The target is profilin from Tremellomycetes.

Target sequence: MSWQAYVDDQLLATGKVTKAAIIGKQGGIWAASSGYNLAQKEQDFVTKTAFKDPGAAQGNGITLAGFKFMTIKAEPDEVIGRKGERGVFLVPTTQAILIAEYDAPIQAADANIVVTKLADYLKGVGY

Starting minibinder: QNYEKFSKKEIKKILKKQVDFYVKEGLVSEEDKKKFLNLLSKLSDEDAQVLLDKMTEVTDDDPEKYKKKMQKFIKFMAKEGLKYFKKREKLQ

Every structure and every effect on binding described here was predicted by computation, not measured.

The first candidate carried p.Glu57Asp, in the binder's third helix. Glu57 formed a salt bridge and a backbone hydrogen bond with target Lys83, and rested against target Gly84. Predicted affinity was essentially unchanged, so the edit was not kept. Aspartate preserved both links to Lys83 and hydrogen-bonded to the Gly84 backbone, suggesting that a shorter acid could do the same job.

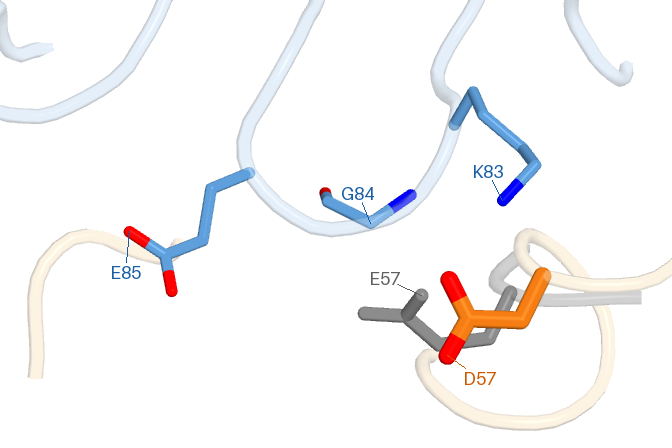
Close-up of p.Glu57Asp with target Lys83, Gly84 and Glu85, showing the old side chain in gray, the new one in orange and the target's residues in blue. Here and below, any dashes link polar atoms that lie close in one sampled model; the text goes by what most predictions agree on, which may be fewer bonds.

Next came p.Thr56Gln, one position earlier. Thr56 packed against target Met70 and Arg82 and hydrogen-bonded to the backbone of target Gly84. The modelled interface deteriorated sharply. Glutamine kept the Met70 and Gly84 contacts and gained a backbone hydrogen bond with target Lys83, but it lost Arg82, and binder Glu57 lost its salt bridge. The longer side chain probably fitted poorly enough to disturb its neighbor.

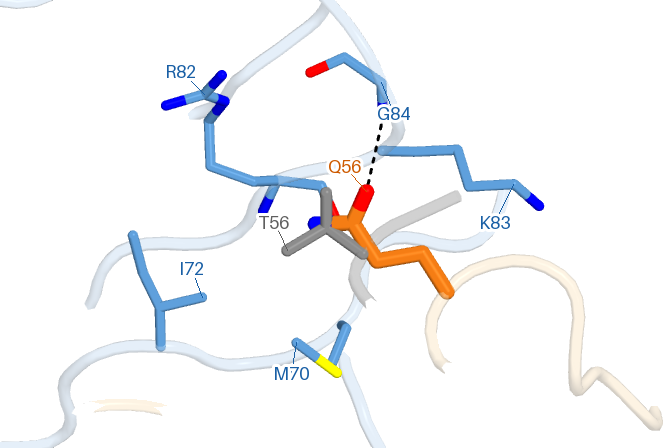
Position 56 in p.Thr56Gln, with target Met70, Ile72, Arg82, Lys83 and Gly84.

In the binder's fourth helix, p.Met70Lys replaced a methionine that only grazed the target's own Met70. Predicted affinity rose, and this candidate became the best design so far. Lysine packed against the target methionine, as its long hydrocarbon stem allows. Binder Tyr3 also traded its earlier packing for target Ile80 and Phe89 and a backbone hydrogen bond to target Arg82. The gain may have come from either the local contact or that rearrangement.

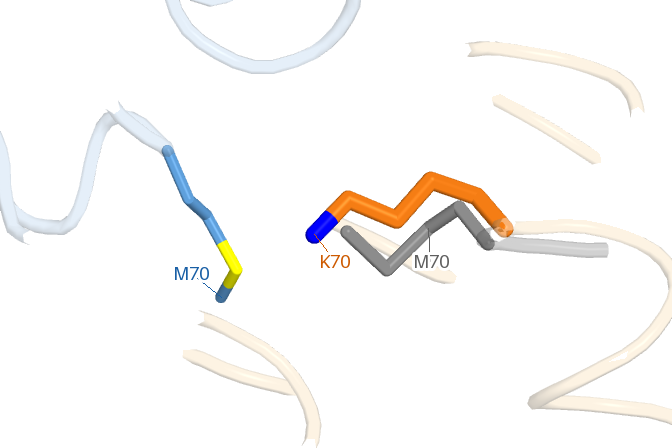
The binder edit p.Met70Lys beside target Met70.

The edit p.Asp60Ser fell in a binder loop, where Asp60 had only marginal contact with target Lys68. It came out ahead in the prediction and was carried forward with Lys70. Serine touched Lys68 just as faintly, so the contacts did not explain the gain.

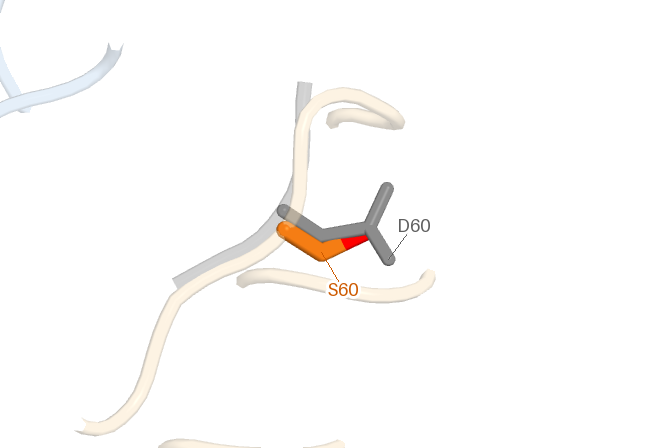
Close-up of p.Asp60Ser, with no target residue near enough to be drawn.

Binder Lys67, in the fourth helix, brushed target Asn60 before the edit p.Lys67Leu. Predicted binding was much weaker with the change. Leucine hardly reached target Gly59 and Asn60. A hydrophobic side chain may have been ill suited to this polar edge, although such faint contacts said little about so large a loss.

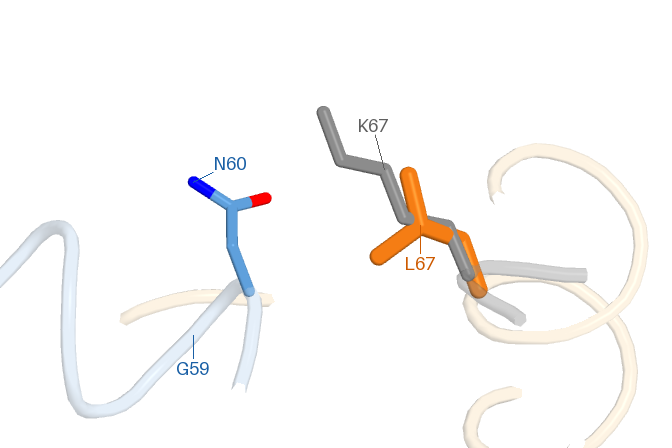
The site of p.Lys67Leu, with target Gly59 and Asn60.

With p.Glu57Lys, the charge was reversed on the binder residue that paired with target Lys83 and lay against target Gly84. This candidate came out far behind in the prediction. It could not be placed on the target with confidence, leaving its contacts unknown. Repulsion between the lysines was a plausible cause, consistent with aspartate having been tolerated here.

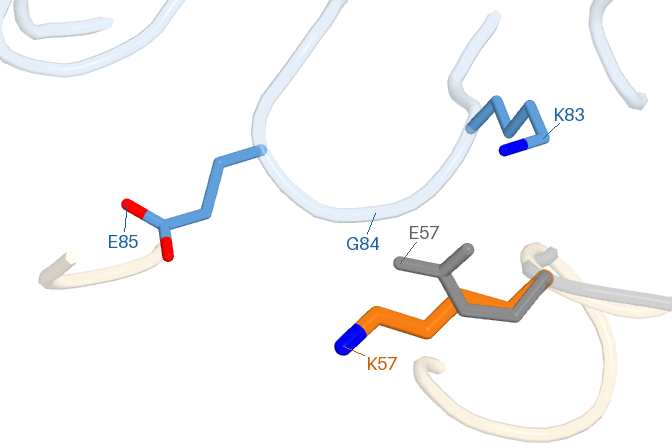
The p.Glu57Lys variant laid onto the earlier design's pose, with target Lys83, Gly84 and Glu85.

In the binder's first helix, p.Phe21Val removed an aromatic ring that lay on target Gly59. The modelled interface improved, and Val21 joined Lys70 and Ser60 in the best design so far. Valine packed on target Gly55 instead, while binder Tyr22 took over Gly59 and binder Lys67 gained a hydrogen bond to target Asn60. Binder Lys17 lost its packing on target Gln58. Glycines leave a helix backbone exposed, and removing the ring may have let neighboring residues settle against it.

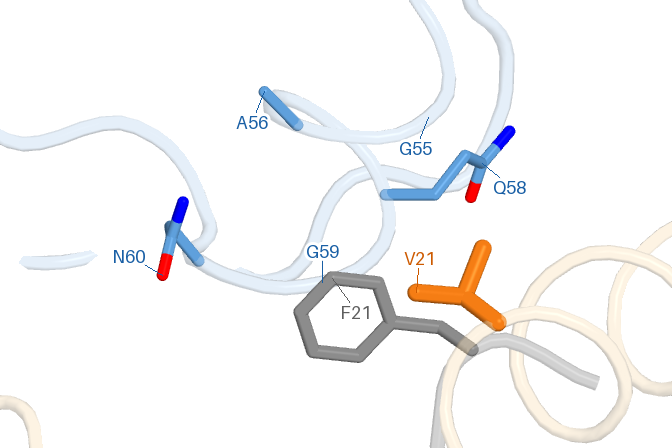
Close-up of p.Phe21Val with target Gly55, Ala56, Gln58, Gly59 and Asn60.

The following candidate was p.Thr56Trp. By now binder Thr56 was nestled against target Met70, Arg82 and Lys83, still hydrogen-bonded to the Gly84 backbone. Predicted affinity fell steeply. No reliable bound arrangement emerged, but the large indole ring probably could not fit a space that suited threonine.

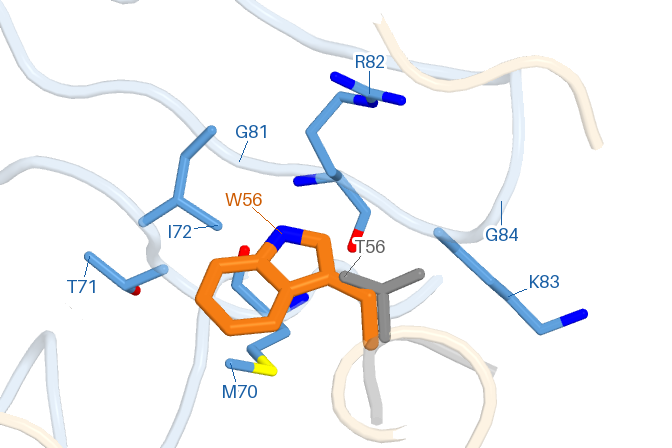
The p.Thr56Trp variant superimposed on the earlier design's pose, with target residues including Met70, Arg82, Lys83 and Gly84.

The edit p.Met55Leu changed a third-helix residue that packed on target Met70. Predicted affinity was lower, and methionine stayed. Leucine touched the same partner, so any explanation was tentative, but its branched side chain may have followed the surface less closely than flexible methionine.

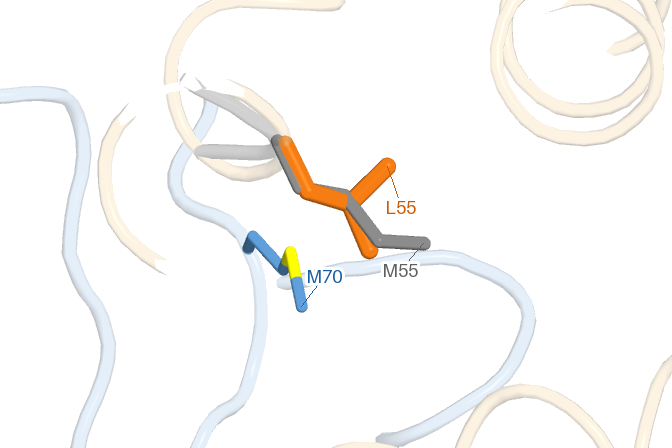
Position 55 in p.Met55Leu, next to target Met70.

At the same position, p.Met55Phe put a ring in place of the methionine lying against target Met70. This candidate came out behind in the prediction. Phenylalanine kept that contact, while binder Glu4 lost a hydrogen bond to the backbone of target Ala108. Together with leucine, it suggested that shape and flexibility mattered here beyond hydrophobicity alone.

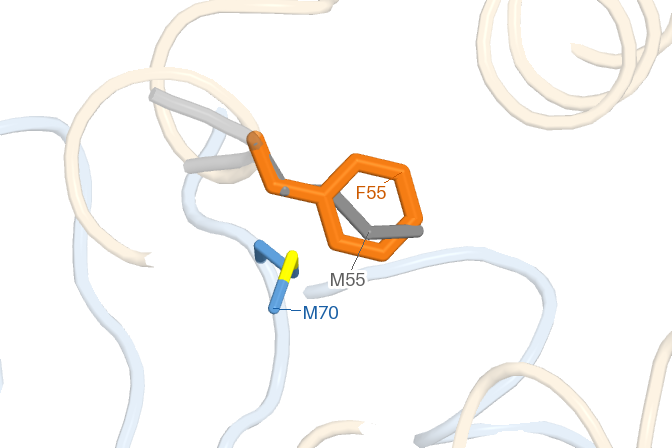
Position 55 in p.Met55Phe, next to target Met70.

Back in the first helix, p.Tyr22Phe removed the hydroxyl from a binder residue that packed on target Gly59 and hydrogen-bonded to its backbone. Predicted binding stayed about level, and tyrosine was retained. Phenylalanine kept the packing without the bond. Binder Tyr66 gained contact with target Gly61, while binder Tyr3 lost its links to target Ile80, Arg82 and Phe89. The hydroxyl appeared dispensable, perhaps because water could satisfy the same backbone group.

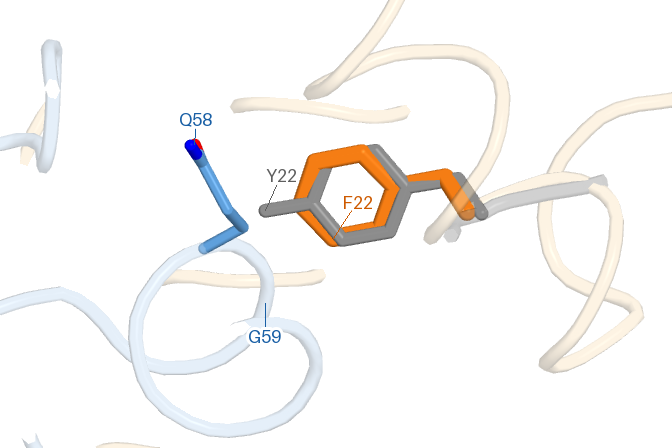
The edit p.Tyr22Phe, with target Gln58 and Gly59.

Near the binder's N-terminus, p.Glu4His altered a loop residue that packed on target Gln107 and Ala108 and hydrogen-bonded to the Ala108 backbone. A large drop in predicted affinity followed. Histidine scarcely met Ala108, binder Tyr3 lost that residue too, and binder Tyr22 left target Gly59. New contacts from binder Glu57 and Thr59 did not compensate. Ala108 lies at the start of a target helix, where exposed backbone amides would probably favor a carboxylate.

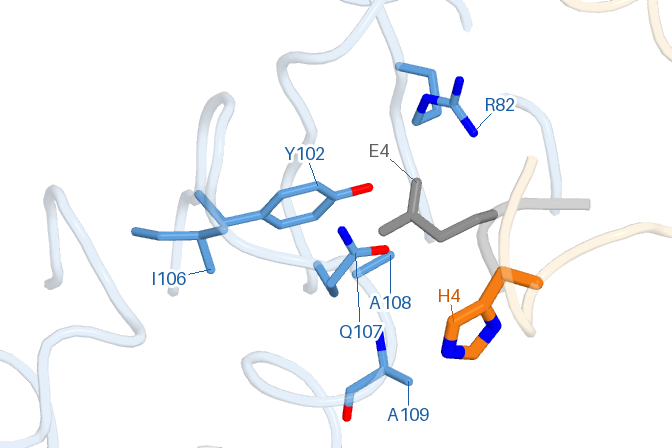
Close-up of p.Glu4His with target residues including Ile106, Gln107, Ala108 and Ala109.

Binder Pro63, in the fourth helix, only skimmed target Lys68 and was replaced through p.Pro63Ile. The modelled interface deteriorated greatly. Isoleucine made no consistent target contact. Despite some new packing elsewhere, binder Lys17 lost its salt bridge with target Glu75, and binder Tyr3 and Gln18 lost hydrogen bonds to target Arg82 and Gln58, respectively. These distant effects suggested that proline had helped set the binder's shape.

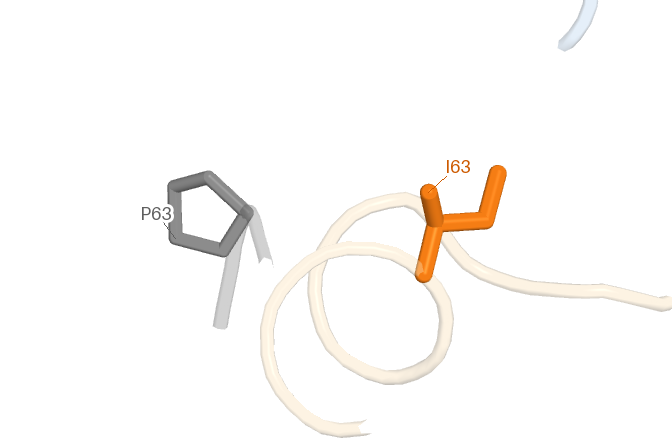
The edit p.Pro63Ile, with the old binder laid onto the new pose and no target residue close enough to be drawn.

The candidate with p.Val21Gln placed a polar side chain where binder Val21 rested on target Gly55. It came out about even in the prediction, and valine remained. Glutamine packed on both Gly55 and target Gln58, while binder Tyr3 again lost target Ile80, Arg82 and Phe89. Since glutamine matched valine, the earlier gain probably owed more to removing the ring than to valine itself.

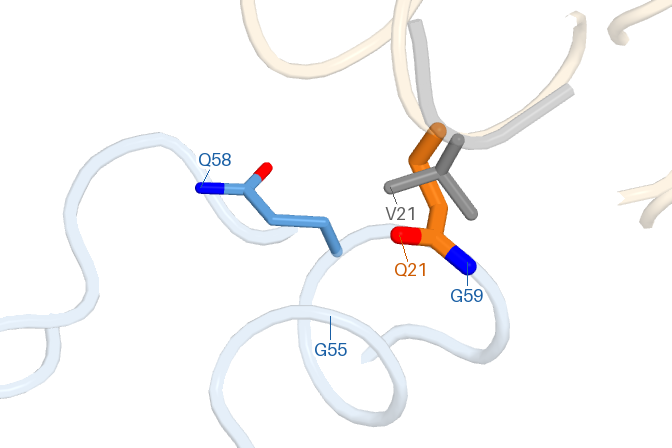
Position 21 in p.Val21Gln, with target Gly55, Gln58 and Gly59.

In the loop after the third helix, p.Thr59Ile exchanged a hydroxyl-bearing binder residue that packed on target Lys83 for a hydrophobic one. Predicted binding was weaker. Isoleucine reached target Lys68 and Phe69 as well as Lys83, but binder Tyr3 lost target Ala108 and binder Glu4 lost target Gln107. The added bulk may have nudged the binder away from those partners, so extra local packing brought no net benefit.

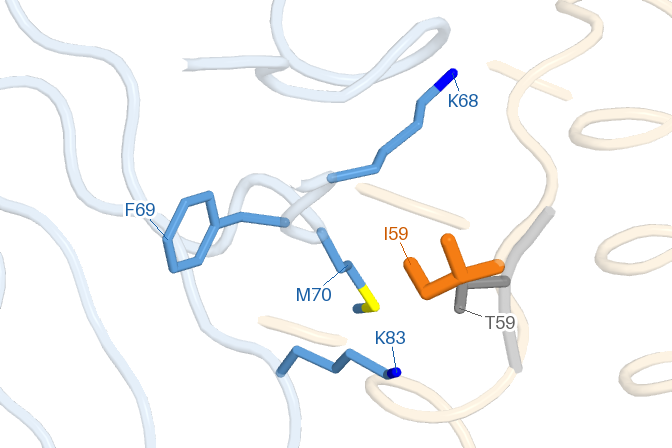
Close-up of p.Thr59Ile with target Lys68, Phe69, Met70 and Lys83.

The edit p.Tyr66Val shortened a fourth-helix residue whose ring packed against target Asn60 and Lys68. Predicted affinity was far lower. The complex was too uncertain for new contacts to be read. Valine probably could not span the same surface, and its branching close to the backbone is also less favorable in a helix.

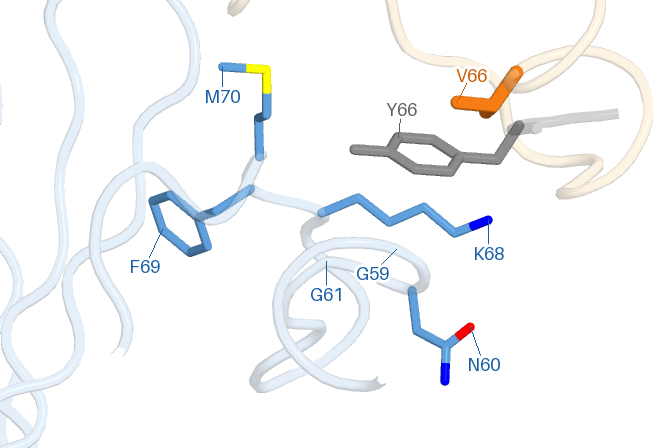
The site of p.Tyr66Val, with target residues including Asn60, Gly61 and Lys68.

Within the first helix, p.Ile14Pro replaced a binder residue that packed on target Ile72. The candidate finished well behind in the prediction, by a large margin. Proline touched Ile72 and target Gln58, but the binder shifted on the target, and its Tyr3 lost target Ile80, Arg82 and Phe89. Proline lacks the amide hydrogen that a helix needs, so distortion of the helix was a likely cause.

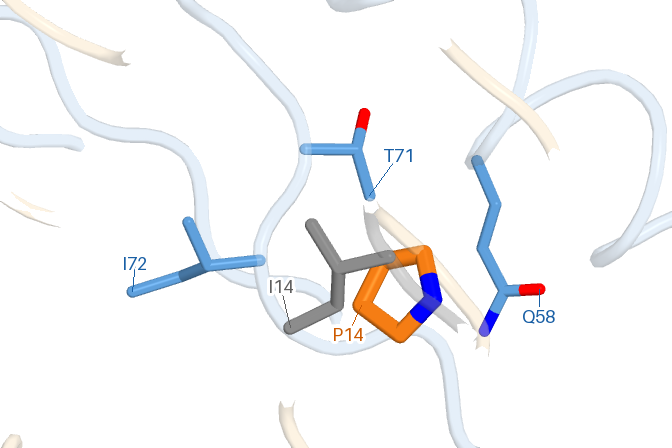
The edit p.Ile14Pro, with the old binder laid onto the new pose and target Gln58, Thr71 and Ile72 drawn.

With p.Lys70Glu, an acid took the place of the binder lysine that packed on target Met70. Predicted binding was much weaker. Glutamate made only glancing contact with the methionine, and binder Tyr22 lost target Gly59, although binder Lys17 and Val21 gained packing. Lysine had outperformed both methionine and glutamate, suggesting that its reach, its positive charge or both were useful.

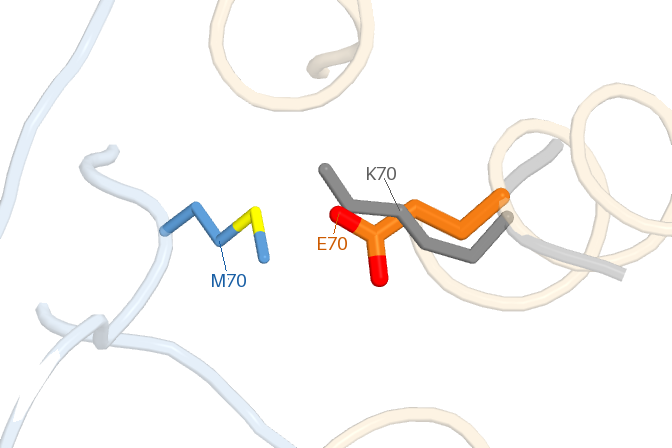
The binder edit p.Lys70Glu beside target Met70.

The edit p.Thr56Ser removed a methyl group from the binder residue that packed on target Met70, Arg82 and Lys83 and bonded to the Gly84 backbone. Predicted affinity fell sharply. Serine kept all but the Lys83 packing. Binder Thr59 and Lys70 gained hydrogen bonds, while binder Glu4 and Tyr22 lost theirs. With smaller, longer and bulkier replacements all faring badly, this site appeared to need threonine's particular shape.

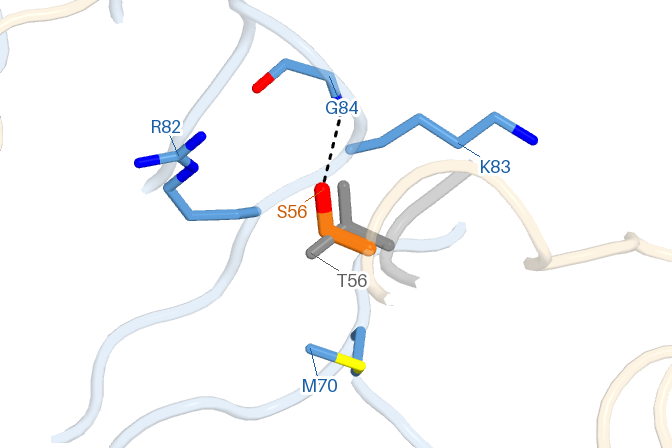
Close-up of p.Thr56Ser with target Met70, Arg82, Lys83 and Gly84.

The best design overall carried p.Phe21Val + p.Asp60Ser + p.Met70Lys. Its predicted binding was much stronger than that of the starting design, and its interface was modelled with confidence.

Final sequence: QNYEKFSKKEIKKILKKQVDVYVKEGLVSEEDKKKFLNLLSKLSDEDAQVLLDKMTEVTSDDPEKYKKKKQKFIKFMAKEGLKYFKKREKLQ

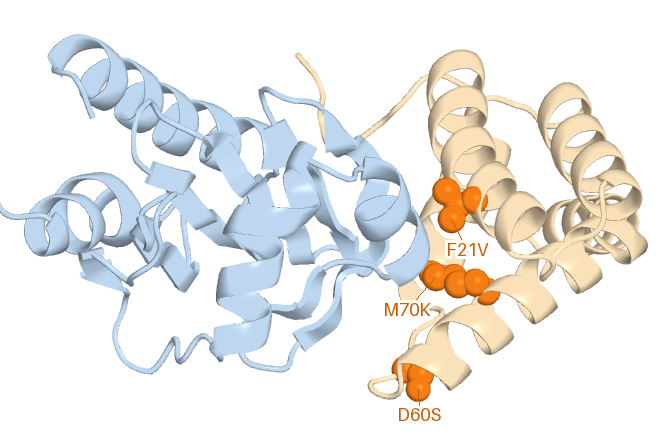
The whole final complex, with the target in pale blue, the binder in pale orange and the side chains that differ from the start as orange spheres.

The predictions favored a close fit around target Met70, Arg82, Lys83 and Gly84. On the binder, that meant threonine at 56, flexible methionine at 55, an acid at 57 to pair with target Lys83, and lysine at 70. Threonine was preferred to isoleucine at 59, and serine to aspartate at 60.

Along target Gly55 to Asn60, they favored valine or glutamine over phenylalanine at binder position 21, and accepted tyrosine or phenylalanine at 22. Binder Tyr66 against target Asn60 and Lys68, binder Lys67 beside Asn60, and binder Glu4 at the backbone of target Ala108 each outperformed the one replacement tried. Binder Tyr3, Phe6, Lys17 and Gln18 also contacted the target but were never edited, so their preferences remained untested.

The changes to avoid, according to the predictions, were resizing binder Thr56, reversing the charge at 57 or 70, adding hydrophobic bulk at 59, and disturbing the binder's helices by removing Pro63 or putting proline in place of Ile14, which packed on target Ile72.